Side-chain swaps in a nanobody designed against SdhE

The target was the FAD assembly factor SdhE from Gammaproteobacteria: MMTASDNRRARLLWQCRRGMRELDLMLLAYVDSRYHELDAAGVQRLEQLLEYPDQVLLEVLMGRQPPADPALAELARAIRAAAGSHDG

The starting binder was a 119-residue nanobody: EVQLVESGGGLVQPGRSLTLSCAASGFVNKYYFMGWYRQAPGKQRELVAAILIDVPTYADSVKGRFTISRDNAKNSIYLQMNSLRPEDTALYYCARSLVGHRPDEFPYWGQGTQVTVSS

Backbone model:
Amino acid sequence: MMTASDNRRARLLWQCRRGMRELDLMLLAYVDSRYHELDAAGVQRLEQLLEYPDQVLLEVLMGRQPPADPALAELARAIRAAAGSHDG
Amino acid sequence: EVQLVESGGGLVQPGRSLTLSCAASGFVNKYYFMGWYRQAPGKQRELVAAILIDVPTYADSVKGRFTISRDNAKNSIYLQMNSLRPEDTALYYCARSLVGHRPDEFPYWGQGTQVTVSS
Repeated sequence: MMTASDNRRARLLWQCRRGMRELDLMLLAYVDSRYHELDAAGVQRLEQLLEYPDQVLLEVLMGRQPPADPALAELARAIRAAAGSHDG
Repeated sequence: EVQLVESGGGLVQPGRSLTLSCAASGFVNKYYFMGWYRQAPGKQRELVAAILIDVPTYADSVKGRFTISRDNAKNSIYLQMNSLRPEDTALYYCARSLVGHRPDEFPYWGQGTQVTVSS
């Protein structure tokens, strides 16, 4: 049986599978490597970012459409930076 | 090119256990969905269990009895099947999606390994 934190992480990992290769790789690499370092606010911001439609999220993560919310913009930059070492 | 090789199938009595193995040759990133499908005679192929990174998901009919696991160092996944029932009789396929596919969309699988549960 999974704990509440394990269930939240599992849900987030499955939410990262959007059906777009570059988007999926960026999101999966970030959550896999950084989830356990996030505080509750960080996890909440990640959940908020994942609420974007797939095409908008891709543009945000590629740096072509930064979010107006500075915390989400910072998160998007962090996700993109992490993907640079995991792009395959 | 990735090739998937299943093993561990056989004939067992109800209530017994089997472990299926699937070794992938070639490059397989842990971010690829991998899992097990099965097809019983006269039935459509169905997802049994899948794993993404370290997070499993299971069909309701096997939940609590089957456990999927992954060994990234050996490029392999396993299916521990406990409390086997005759209705688990099927050809079991190891499956892999490409990144950019949903877990149940366009799976790639091998030739399969037969599991028969009978007295």

The site was largely helical. The binder's CDR1 loop lay against target W14, L25, L28, A29 and D32, while CDR2 covered target R9, A10, L13 and W14. CDR3 reached target R21, D24 and L25, as well as R17 in a target loop. Numbering is sequential along each chain and follows no antibody scheme.

All structures and outcomes were computed by a prediction model, and binding was never measured. Each step altered the binder and was compared with the baseline, the best design up to that point.

Step 1 made the swap F33I in CDR1, where the phenylalanine had rested on target W14. The predicted outcome for engagement of the target was an improvement, and F33I entered the baseline. I33 touched both target W14 and R17. Binder Y31 gained a backbone hydrogen bond to R17 and binder A50 reached W14, although Y31 left target A29 and binder L52 left R17. The smaller side chain may have let its neighbours settle more closely.

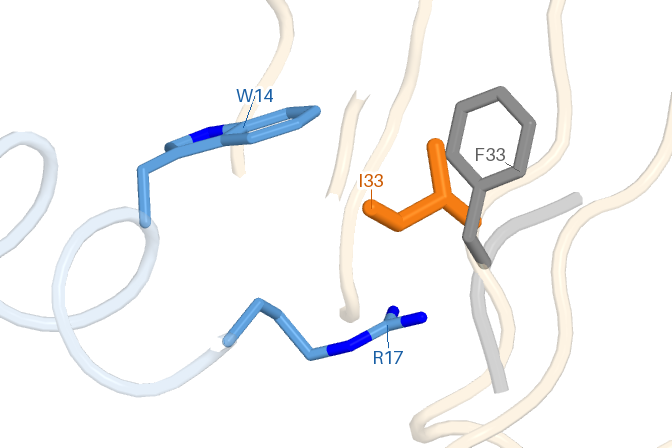
F33I beside target W14 and R17, with the old side chain in gray, the new one in orange and target residues in blue. Dashes in these pictures mark polar contacts in a single prediction; the discussion ignores those that don't recur across predictions.

Step 2 tried S97G in CDR3, at a serine hydrogen-bonded to target R17. Under this swap, predicted affinity went down, so S97 stayed. Glycine made no lasting contact, and binder A50 and P103 came away from target W14. Losing the hydroxyl and loosening the loop could both have contributed.

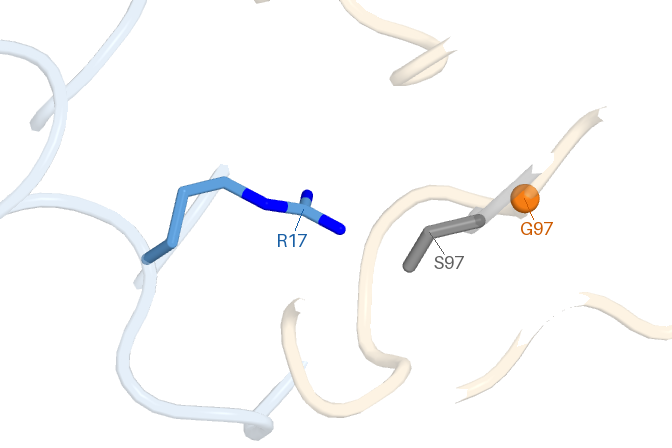
S97G beside target R17.

Step 3 introduced I33W, replacing the isoleucine that lay against target W14 and R17. Carrying it, the nanobody was predicted to be a far weaker binder than the baseline, which kept I33. The model could not place the variant on the target with confidence. Tryptophan was probably too bulky, consistent with the preference for isoleucine over phenylalanine.

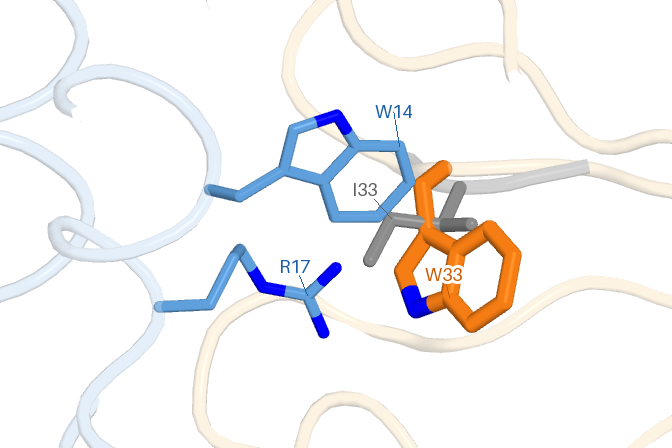
I33W with target W14 and R17.

Step 4 made V99Q in CDR3, where valine had packed against target R21 and L25. The model indicated impaired binding, and V99 was retained. Glutamine only grazed target R17, R21 and L25, and binder P103 lost contact with target W14. A compact hydrophobic group likely suited the leucine and the hydrocarbon stem of R21 better than a flexible amide did.

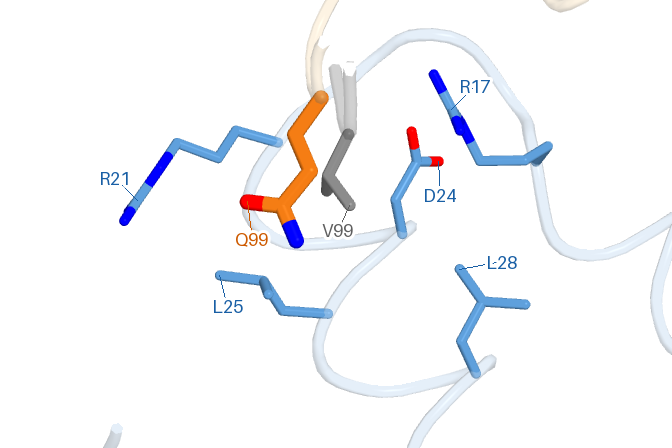
V99Q among target R17, R21, D24, L25 and L28.

Step 5 tested L98P, at a CDR3 residue whose backbone hydrogen-bonded to target R17. With this swap, predicted affinity rose sharply, and P98 joined the baseline. Proline kept that bond, and binder S97 added a backbone bond to the same arginine. Binder Y31 regained target A29, while binder A50 left target W14. Proline restricts backbone rotation and may have held the loop in a shape suited to R17.

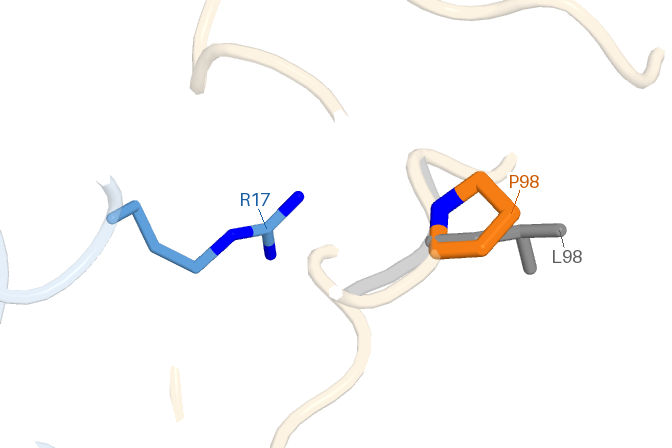
L98P next to target R17.

Step 6 combined I51L in CDR2 with G100Y in CDR3. I51 had only brushed target W14, and the G100 backbone had hydrogen-bonded to target D24. Once both swaps were made, the binder was expected to grip far more loosely, and neither was kept. L51 had no stable contact. Y100 leaned on target R21 and D24 without the hydrogen bond, while binder V99 lost R21 and binder P103 lost W14. Tyrosine may have distorted the loop, though its effect was not isolated.

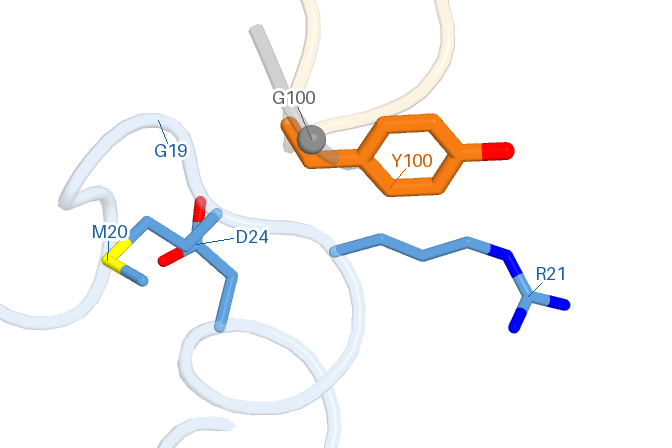
G100Y with target G19, M20, R21 and D24.

Step 7 made P98A, removing the proline whose backbone bonded to target R17. The computed outcome for engagement was a large loss, so P98 remained. Alanine preserved its own bond, but the backbone bond from binder S97 to R17 disappeared. Since both leucine and alanine fared much worse, proline's advantage probably came from its ring constraint rather than its small size.

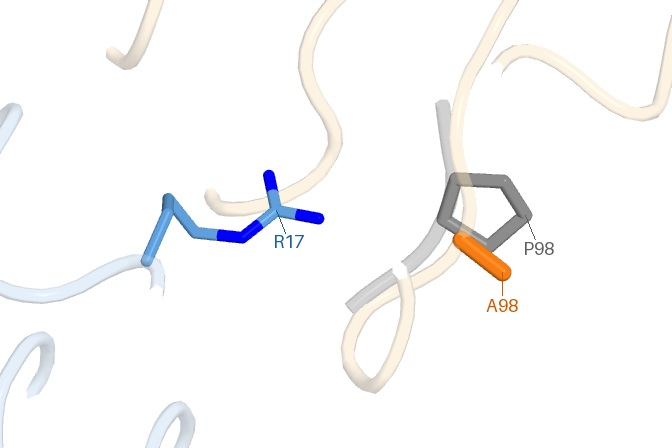
P98A next to target R17.

Step 8 paired I51L with V55W in CDR2. I51 had marginal contact with target W14, whereas V55 packed against target A10 and W14 and made a backbone hydrogen bond to the latter. Under the pair, modelled affinity went down, and the baseline stood. L51 remained marginal. W55 kept the backbone bond and spread over target M2, D6, R9, A10 and L13, but binder D54 lost its salt bridge to R9. The wider contact may not have repaid that loss, although I51L could also have contributed.

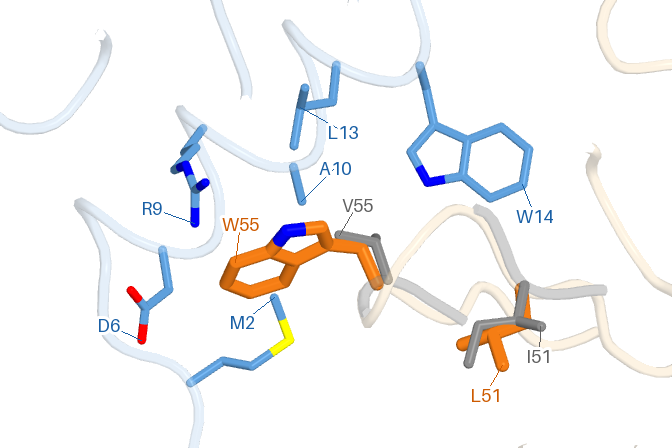
V55W and I51L with target M2, D6, R9, A10, L13 and W14.

Step 9 tried L52N in CDR2, where leucine sat against target L13, W14 and L28. The variant was predicted to be a much weaker binder than the baseline and was set aside. Asparagine still touched W14 and hydrogen-bonded to target R17 and the L13 backbone. However, hydrogen bonds from binder Y31 to target D32 and from binder V55 to W14 were lost, as was the packing of binder I53 on L13. The amide seemed to satisfy its polar groups at its neighbours' expense, while covering the hydrophobic patch poorly.

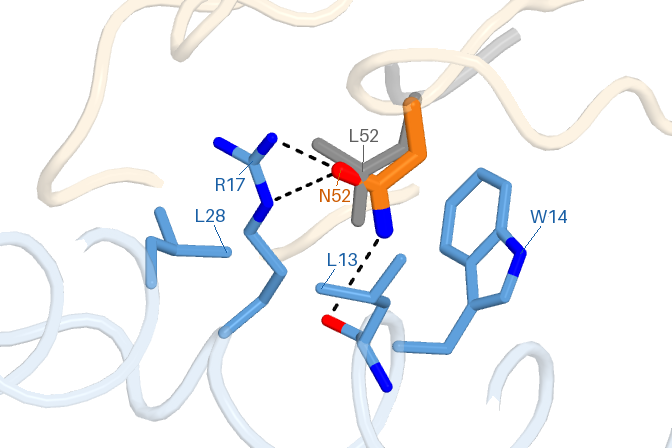
L52N among target L13, W14, R17 and L28.

Step 10 combined L52Y, at the leucine on that same patch, with D54P, at the aspartate paired with target R9. The model indicated severely impaired binding, and both swaps were dropped. No reliable bound arrangement emerged. Crowding by tyrosine, loss of the salt bridge and backbone strain from proline were all plausible but could not be separated.

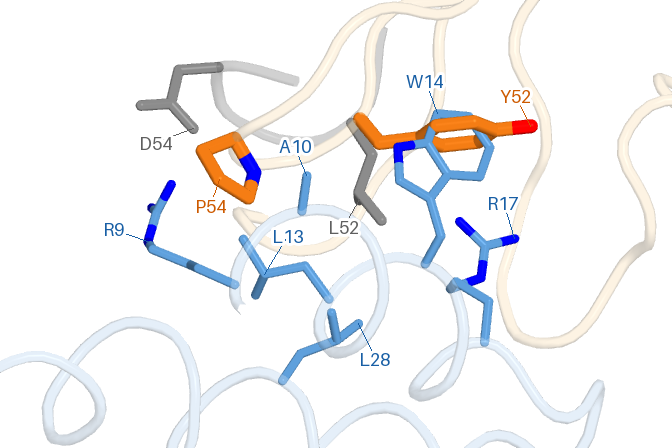
L52Y and D54P, laid onto the earlier design's pose, with target R9, A10, L13, W14, R17 and L28.

Step 11 made V55A and T57I in CDR2. Both old residues had touched target W14, and V55 also met target A10. With these swaps, predicted affinity rose, and both passed into the baseline. A55 kept the A10 contact and the backbone bond to W14 but no longer packed on the tryptophan, while I57 did. Isoleucine may have offered the ring a more hydrophobic partner than threonine, but neither swap was tested alone.

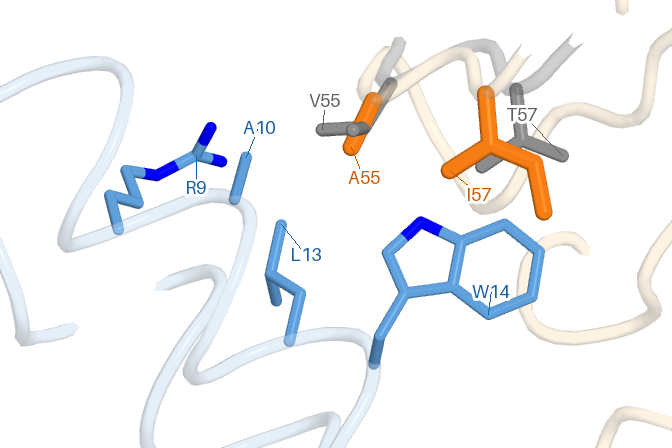
V55A and T57I with target R9, A10, L13 and W14.

Step 12 joined I33V to G100A. I33 had contacted target W14 and R17, and G100 had bonded through its backbone to target D24. Once these swaps were made, the expected grip was looser, and the baseline was unchanged. V33 reached only W14, and A100 skimmed target G19 and R21 without the D24 bond. Either lost contact could have accounted for the decline.

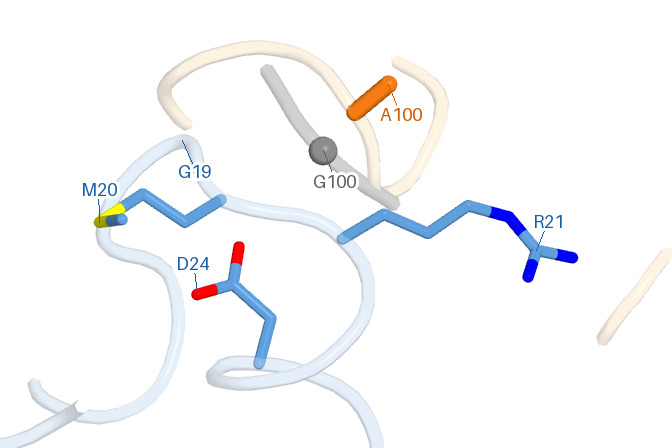
G100A with target G19, M20, R21 and D24.

Step 13 combined Y32R in CDR1 with G100L. Binder Y32 had scarcely touched target R17, while G100 supplied the bond to target D24. The predicted outcome was a large loss of engagement, and neither swap was carried forward. The model found no dependable placement. Leucine may have crowded the loop, or arginine may have been repelled by R17.

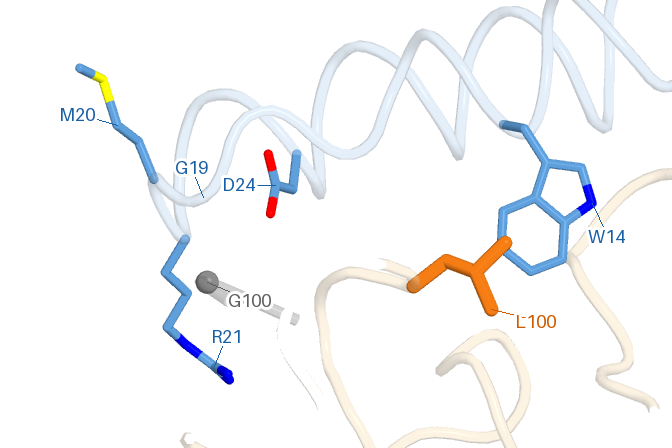
G100L, laid onto the earlier design's pose, with target W14, G19, M20, R21 and D24.

Step 14 tested Y32D alone, at the same tyrosine on the edge of target R17. Under this swap, computed affinity went up, and the variant became the baseline. The aspartate also made only slight contact with R17, and binder V99 stopped packing on target R21, so the contacts did not explain the gain. Longer-range attraction to the site's arginines was one possibility.

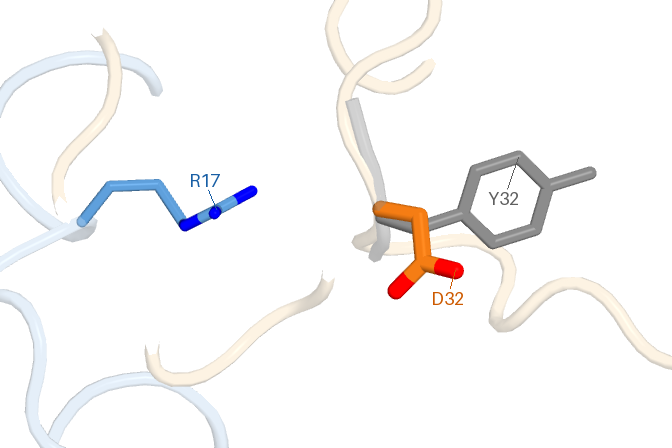
Y32D near target R17.

Step 15 made L52S, again replacing the leucine on target L13, W14 and L28. Carrying serine, the nanobody was predicted to be a weaker binder, so L52 stayed. S52 touched only W14, although binder Y31 gained target L25. As with asparagine, a polar residue appeared to cover this patch less well than leucine.

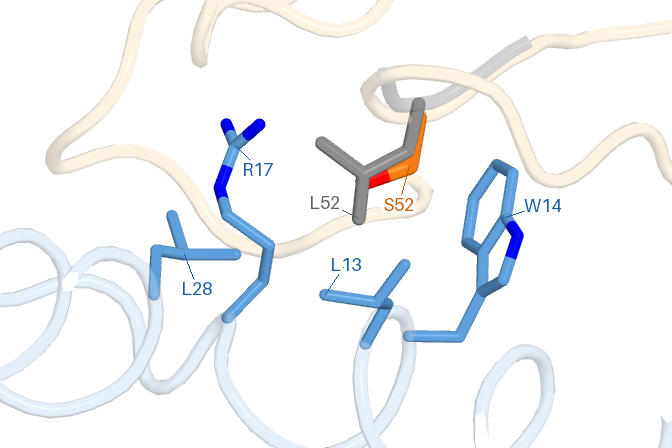
L52S among target L13, W14, R17 and L28.

Step 16 tried P56Y in CDR2, where proline had grazed target M2. The model indicated essentially unaltered binding, and the baseline kept P56. Y56 packed on target S5 and formed backbone hydrogen bonds with it, while binder A55 lost its bond to target W14. The gain and loss may have cancelled.

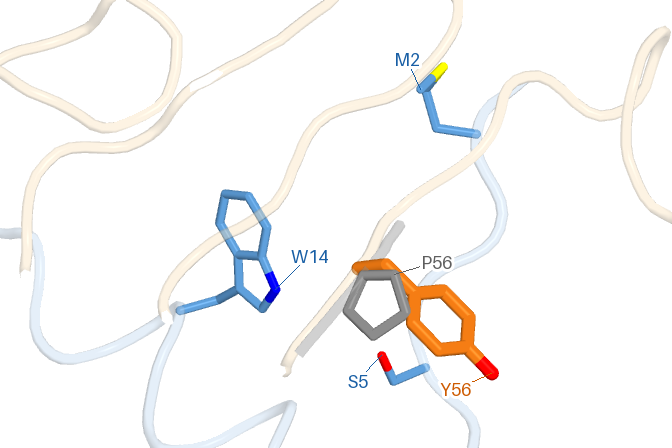
P56Y with target M2, S5 and W14.

The best design of the series carried Y32D, F33I, V55A, T57I and L98P. It was predicted to bind far better than the start, with a confidently modelled interface.

Its sequence was: EVQLVESGGGLVQPGRSLTLSCAASGFVNKYDIMGWYRQAPGKQRELVAAILIDAPIYADSVKGRFTISRDNAKNSIYLQMNSLRPEDTALYYCARSPVGHRPDEFPYWGQGTQVTVSS

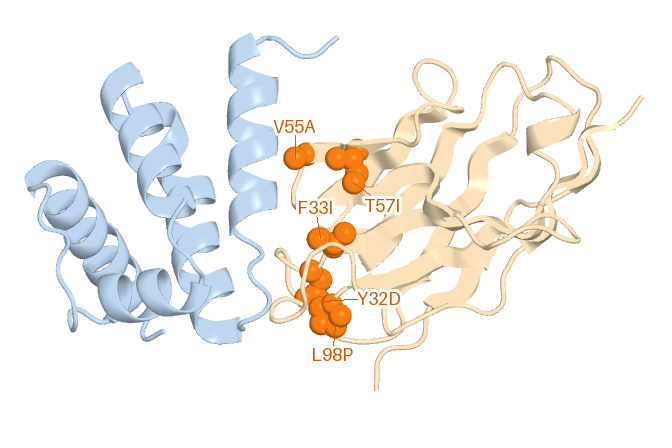
The final complex, with the target in pale blue, the binder in pale orange and side chains that differ from the start as orange spheres.

Overall, the predictions favored medium-sized aliphatic side chains around target W14: binder I33, L52 (which also covered target L13 and L28), and I57 in combination with a small A55. Around target R17 they favored hydrogen bonds from a constrained CDR3, with serine at 97 and proline at 98, followed by a hydrophobic V99 against target L25. Aspartate was preferred at binder position 32. The best design also retained binder Y31 and K30 against target D32, and the salt bridge from binder D54 to target R9.

The predictions argued against aromatic bulk at binder position 33, polar residues at 52 or 99, and greater flexibility at 97 or 98. Every variant that replaced G100 fared worse, though always alongside another swap, leaving glycine the safer choice opposite target D24. Extra contact toward the target's N-terminus brought no predicted benefit in variants that also gave up an existing bond.